The target is GldH, a gliding motility-associated lipoprotein from Runella; the sequence shown may be just one domain.

Target: MKNSILFFALLLSLPASSQNGCQKTIHYEYSSFDGEHRFFTPKEDEKRRDEPIYFEKALSKGETKYYVHIKVYYPTFYTALVDLSIQFADGSKILRRQQLIGVKPSKITNFYESTTLFRINESELNLFLNKRIGGFSIQTDEFKIPAEEGVQLKHEVECLRYAQVPK

Starting binder, a 75-residue minibinder: MRVDIPRERFDKIARIAGEDYDKGKGTSKEVVEAALDEEGVTDPEERKAVAAVLEPLLEETLDRYGLDEFLEALR

The site is mostly loop, comprising target residues P75 to T79, V103 to Y112, T140 and D141. Every structure and binding outcome here is a computed prediction, and none comes from an assay. Each round mutates the best design so far, the incumbent, and is compared with it.

## Round 1: D4P and A49L

What do D4P and A49L do to binding?

Prediction: They weaken it greatly, leaving no reliable pose. In the incumbent, D4 in the binder's opening loop rests against target T76, and A49 in helix 3 against target F77. Proline may distort the loop, or leucine may crowd F77; the pairing hides which matters.

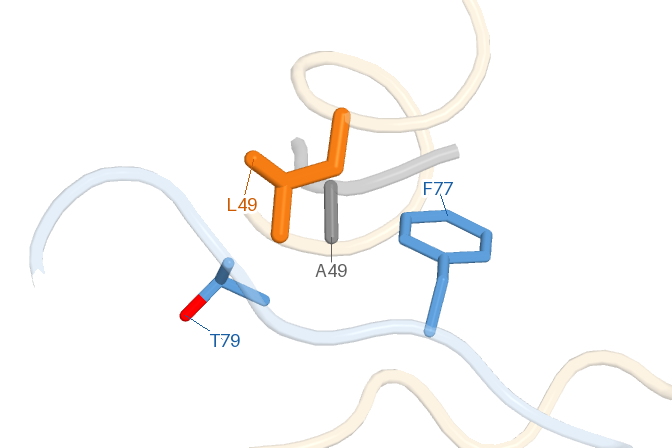
A49L beside target F77 and T79, with the old side chain gray, the new one orange and target residues blue. The close-ups each come from a single predicted structure, whose polar contacts are dashed; some don't hold up in repeat predictions, and the text doesn't count them.

## Round 2: V3G and R7E

True or false: V3G with R7E boosts affinity.

Prediction: False; affinity falls steeply, and the pose becomes uncertain. Binder V3 packs against target F77 and shares a backbone hydrogen bond with it. R7, in helix 1, lies against target P105 and N110 and hydrogen-bonds to the backbone of S106, T109 and F111. Glycine forfeits side-chain packing, and glutamate cannot donate those bonds, so either could be responsible.

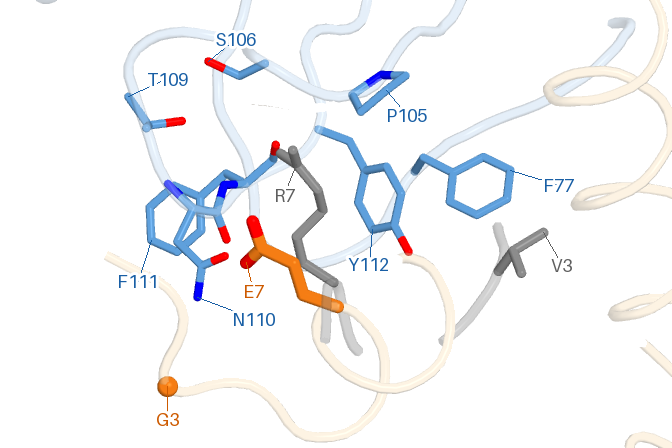
R7E and V3G, laid onto the earlier pose, near target F77, P105, S106 and F111.

## Round 3: R2G and A73R

How do R2G and A73R change binding?

Prediction: They erode it severely, with no dependable placement. Binder R2 ordinarily leans on target Y78 and forms a salt bridge with D141, while A73 in helix 4 only grazes target P105, S106 and K107. Losing the bridge and putting a positive charge near K107 are both plausible costs.

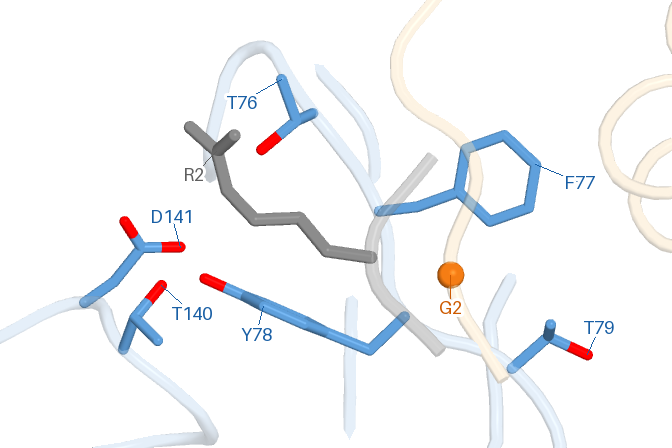
R2G, laid onto the earlier pose, near target Y78, T140 and D141.

## Round 4: L71F and A73E

Are L71F and A73E, both in helix 4, favorable for binding?

Prediction: Yes, favorable, and this variant becomes the incumbent. Where alanine merely brushed the target, E73 packs against target K107 and forms a salt bridge with it. Binder position 71 makes no lasting target contact as either residue. The charge pair is an appealing explanation, but F71 could contribute through the binder's own packing.

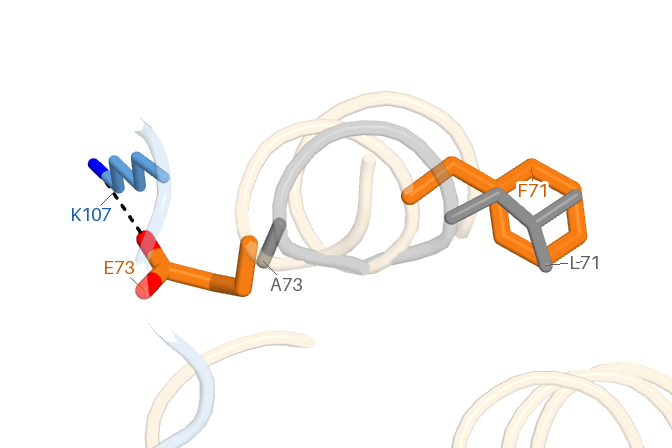
A73E and L71F, shown with target K107.

## Round 5: D4Q and R7T

What's the binding verdict on D4Q with R7T?

Prediction: Strongly unfavorable, with no trustworthy pose. Binder D4 sits against target T76, while R7 packs along target P105, N110 and Y112 and bonds to the S106 and F111 backbone. Threonine is probably too short to replace arginine, though D4Q may share the blame.

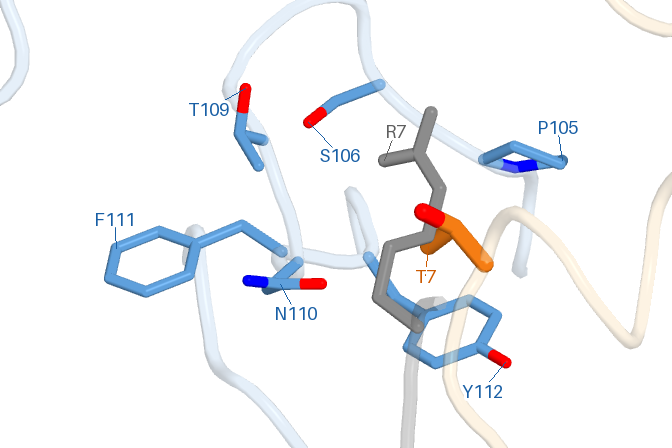
R7T near target P105, S106, N110, F111 and Y112.

## Round 6: R2G and R7L

Does binding survive R2G and R7L intact?

Prediction: No, it weakens drastically, and no convincing pose remains. Glycine gives up the binder's salt bridge to target D141 and its packing on T76 and Y78. Leucine offers a nonpolar surface but no side-chain donors for the target's S106 and F111 backbone. The two losses cannot be weighed separately.

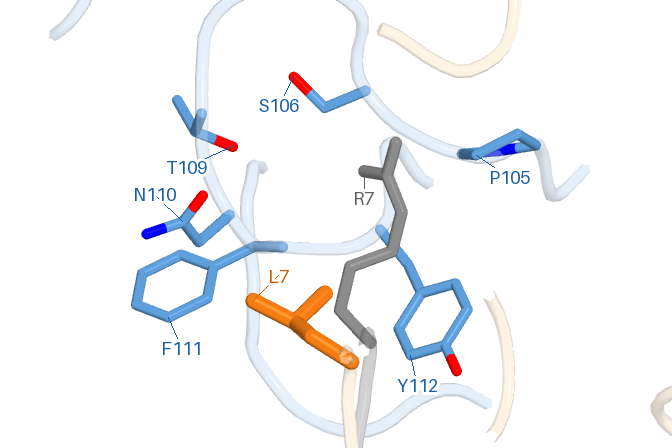
R7L, laid onto the earlier pose, near target P105, S106, N110 and F111.

## Round 7: T61Y

What does T61Y, in helix 3, do to binding?

Prediction: It weakens binding. Neither threonine nor tyrosine touches the target consistently. Elsewhere, binder M1 gains a backbone hydrogen bond with target T79, and binder A49 gains packing against it. These contacts do not explain the decline.

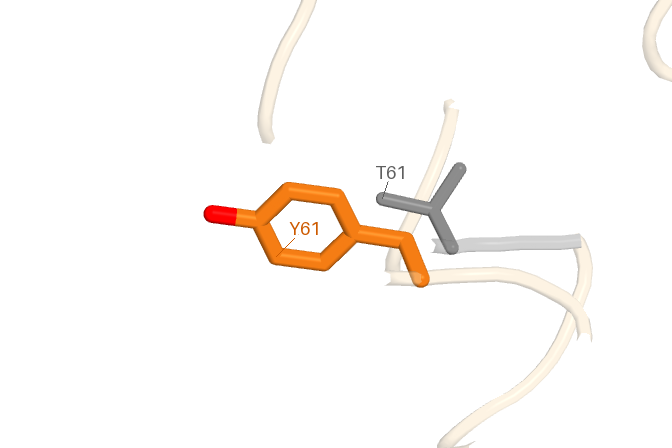
T61Y, with no target residue close enough to be drawn.

## Round 8: R2M and A49S

True or false: R2M with A49S raises affinity.

Prediction: False; affinity drops sharply. Binder M2 keeps the packing on target T76 and Y78 and adds Y74, but loses the D141 salt bridge. Binder S49 contacts target F77, as alanine does. This suggests that packing cannot replace the charge at position 2, although a polar serine beside F77 may also hurt.

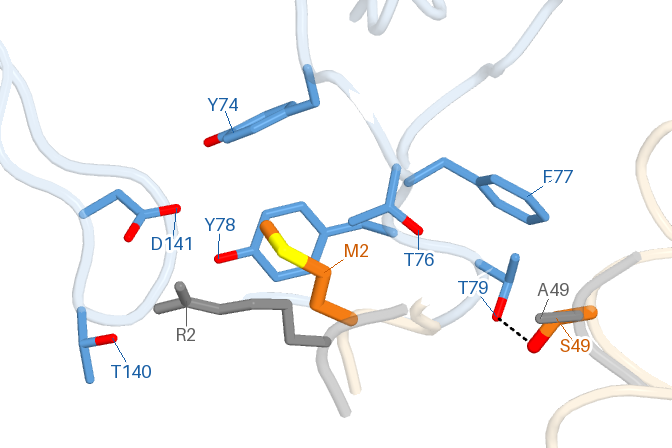
R2M and A49S near target Y74, T76, F77, Y78 and D141.

## Round 9: A49G

How does A49G change binding?

Prediction: It boosts binding, and the variant takes over as incumbent, keeping F71 and E73. Alanine packs against target F77, whereas glycine only skims F77 and T79. Removing the methyl group may let helix 3 settle more comfortably. That fits the poor predictions for leucine and serine here, though each came with another mutation.

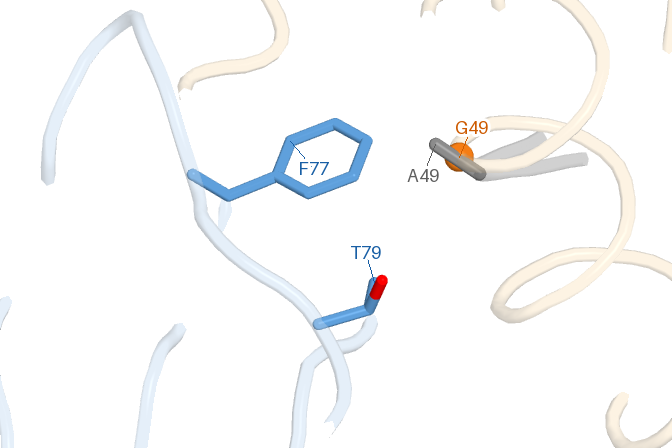
A49G beside target F77 and T79.

## Round 10: M1N

Is M1N, at the binder's N-terminus, a favorable change?

Prediction: Neutral, so the incumbent stays. Methionine makes glancing contact with target F77 and Y78, while asparagine packs against Y78. The firmer contact brings no clear gain, perhaps because a chain end is mobile.

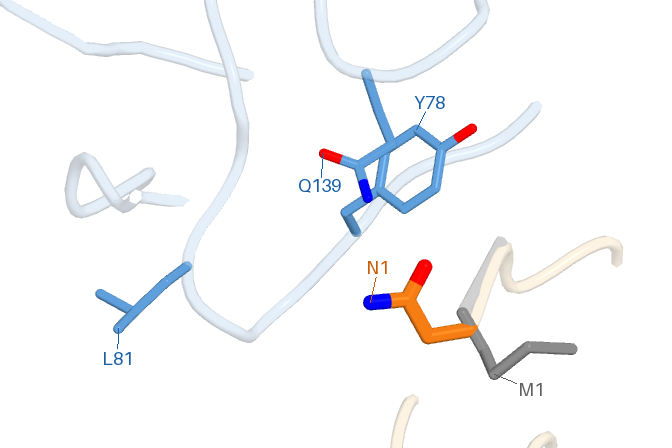
M1N near target Y78, L81 and Q139.

## Round 11: I5L

What's the binding verdict on I5L, in the opening loop?

Prediction: No real change, and it is not kept. Both residues hydrogen-bond through their backbone to target Y112, which probably explains why a similar side chain serves equally well. Binder L74 also gains contact with target P105, without evident benefit.

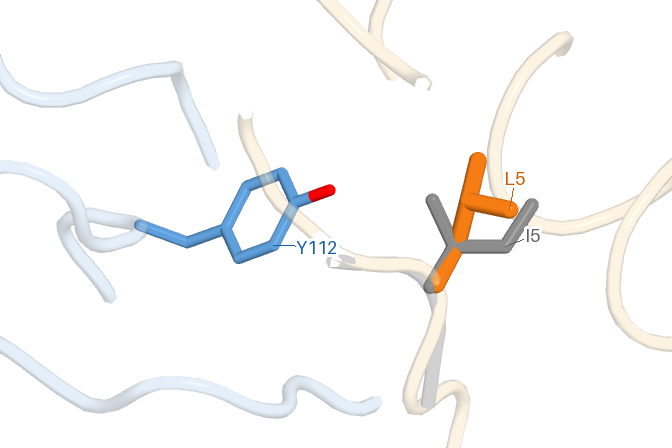
I5L beside target Y112.

## Round 12: M1E

Does binding survive M1E intact?

Prediction: Yes, intact but no better, so M1 remains. Like methionine, glutamate only brushes target F77 and Y78. With nonpolar, polar and acidic residues faring alike, this side chain seems to contribute little.

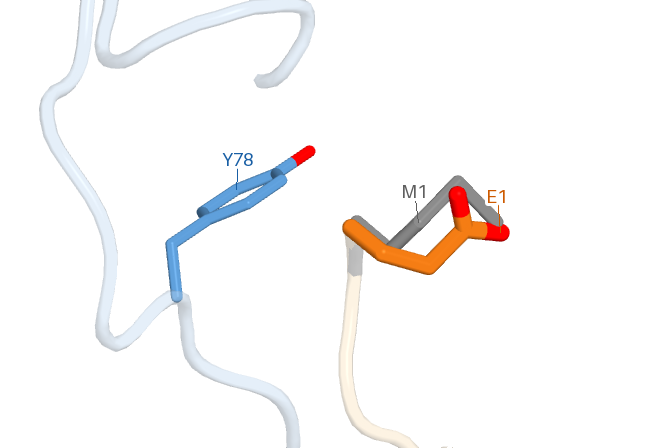
M1E beside target Y78.

## Round 13: F10M and E73I

What do F10M and E73I do to binding?

Prediction: They weaken it greatly. Binder F10, in helix 1, packs against target P105 and Y112; methionine keeps Y112 but trades P105 for F77. Binder I73 still touches target K107, without the salt bridge. Aromatic rings fit well against proline, so losing that contact may matter, but neither mutation is tested alone.

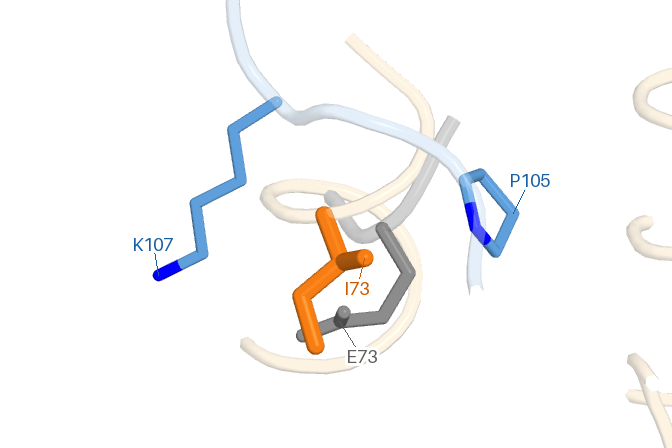
E73I near target P105 and K107.

## Round 14: R2Y and F10L

True or false: R2Y with F10L improves affinity.

Prediction: False; affinity plunges, and the binder finds no reliable position. The incumbent's R2 hydrogen-bonds to target Y78 and T140 besides pairing with D141, and tyrosine lacks that positive charge. Leucine removes the binder's ring against target P105 and Y112. Either loss could account for the result.

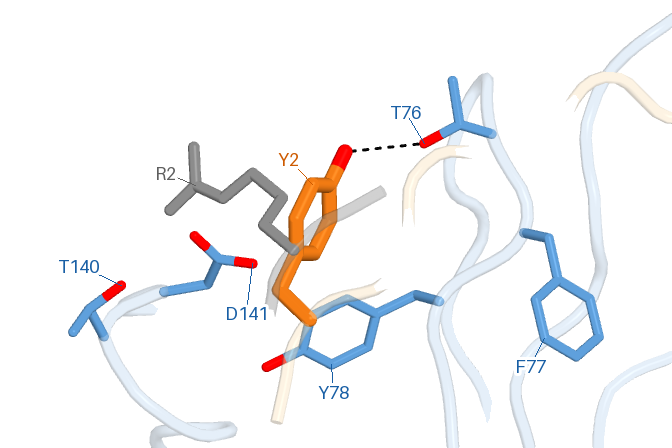
R2Y near target T76, Y78, T140 and D141.

## Round 15: R7N and G49M

How do R7N and G49M change binding?

Prediction: They erode it severely, leaving the pose unresolved. Asparagine can donate hydrogen bonds but probably cannot span the target's S106, T109 and F111 backbone as arginine does. Methionine, meanwhile, adds bulk beside target F77 and T79, where the smallest residue is favored.

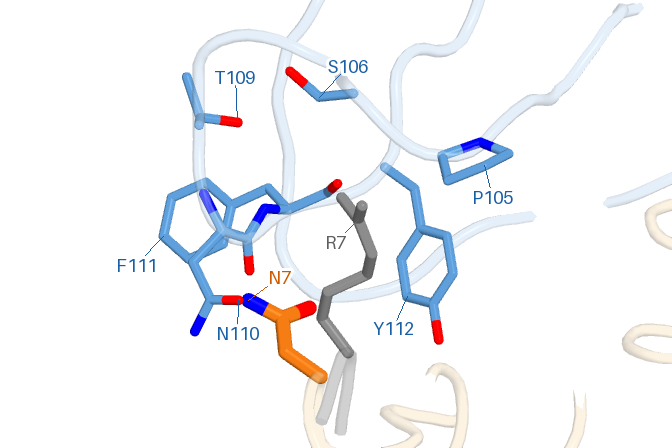
R7N, laid onto the earlier pose, near target S106, T109 and F111.

## Round 16: V53W

Is V53W, in helix 3, favorable for binding?

Prediction: No, highly unfavorable, with no credible pose. Binder V53 nestles against target F77, V103 and K104. This mutation acts alone, and the likely reason is that tryptophan overfills a space suited to valine.

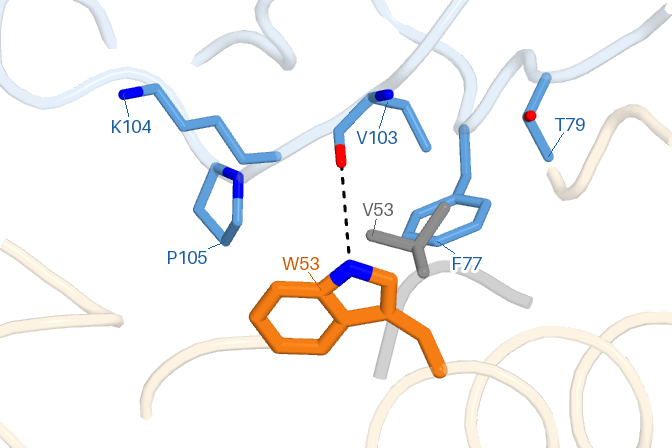
V53W among target F77, T79, V103, K104 and P105.

## Round 17: E73F

What's the binding verdict on E73F?

Prediction: No real change, and the incumbent keeps E73. Phenylalanine loses the salt bridge but packs against target P105 and K107. Binder E69 and E72 now pair with K107, and binder R75 hydrogen-bonds to the target's I108 backbone. These gains may offset the loss, so the bridge from position 73 appears replaceable.

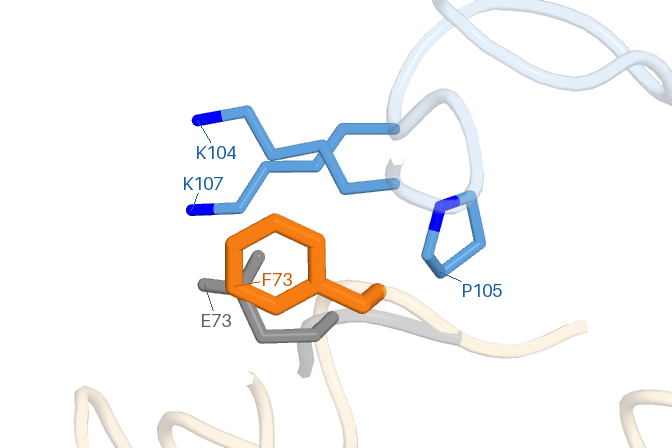
E73F near target K104, P105 and K107.

## What the target wants

The best design comes from round 9 and carries A49G, L71F and A73E. It is predicted to bind far better than the start, with a confidently modelled interface.

Final binder: MRVDIPRERFDKIARIAGEDYDKGKGTSKEVVEAALDEEGVTDPEERKGVAAVLEPLLEETLDRYGLDEFFEELR

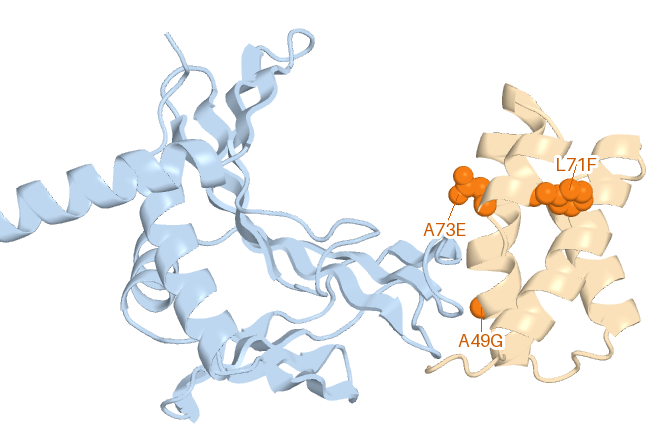
The final complex, with the target pale blue, the binder pale orange and side chains that differ from the start as orange spheres.

The predictions favor arginine at binder position 2, facing target D141, and at position 7, bonding to the backbone of target S106, T109 and F111. They also favor F10 against target P105 and Y112. Every replacement at these positions fares much worse, though always as part of a pair.

Binder V3 and I5 supply backbone hydrogen bonds to target F77 and Y112, with D4 resting on target T76. Along helix 3, the predictions favor glycine at 49 and compact, nonpolar V53, while A52 and L57 pack against target T79 and P105. Near target K107, glutamate or phenylalanine serves at binder position 73, both in designs carrying F71. Position 1 is tolerant, and position 5 accepts leucine.

The predictions argue against removing either arginine or the F10 ring, adding bulk at 49 or 53, and placing tyrosine at 61, even though it makes no steady contact with the target.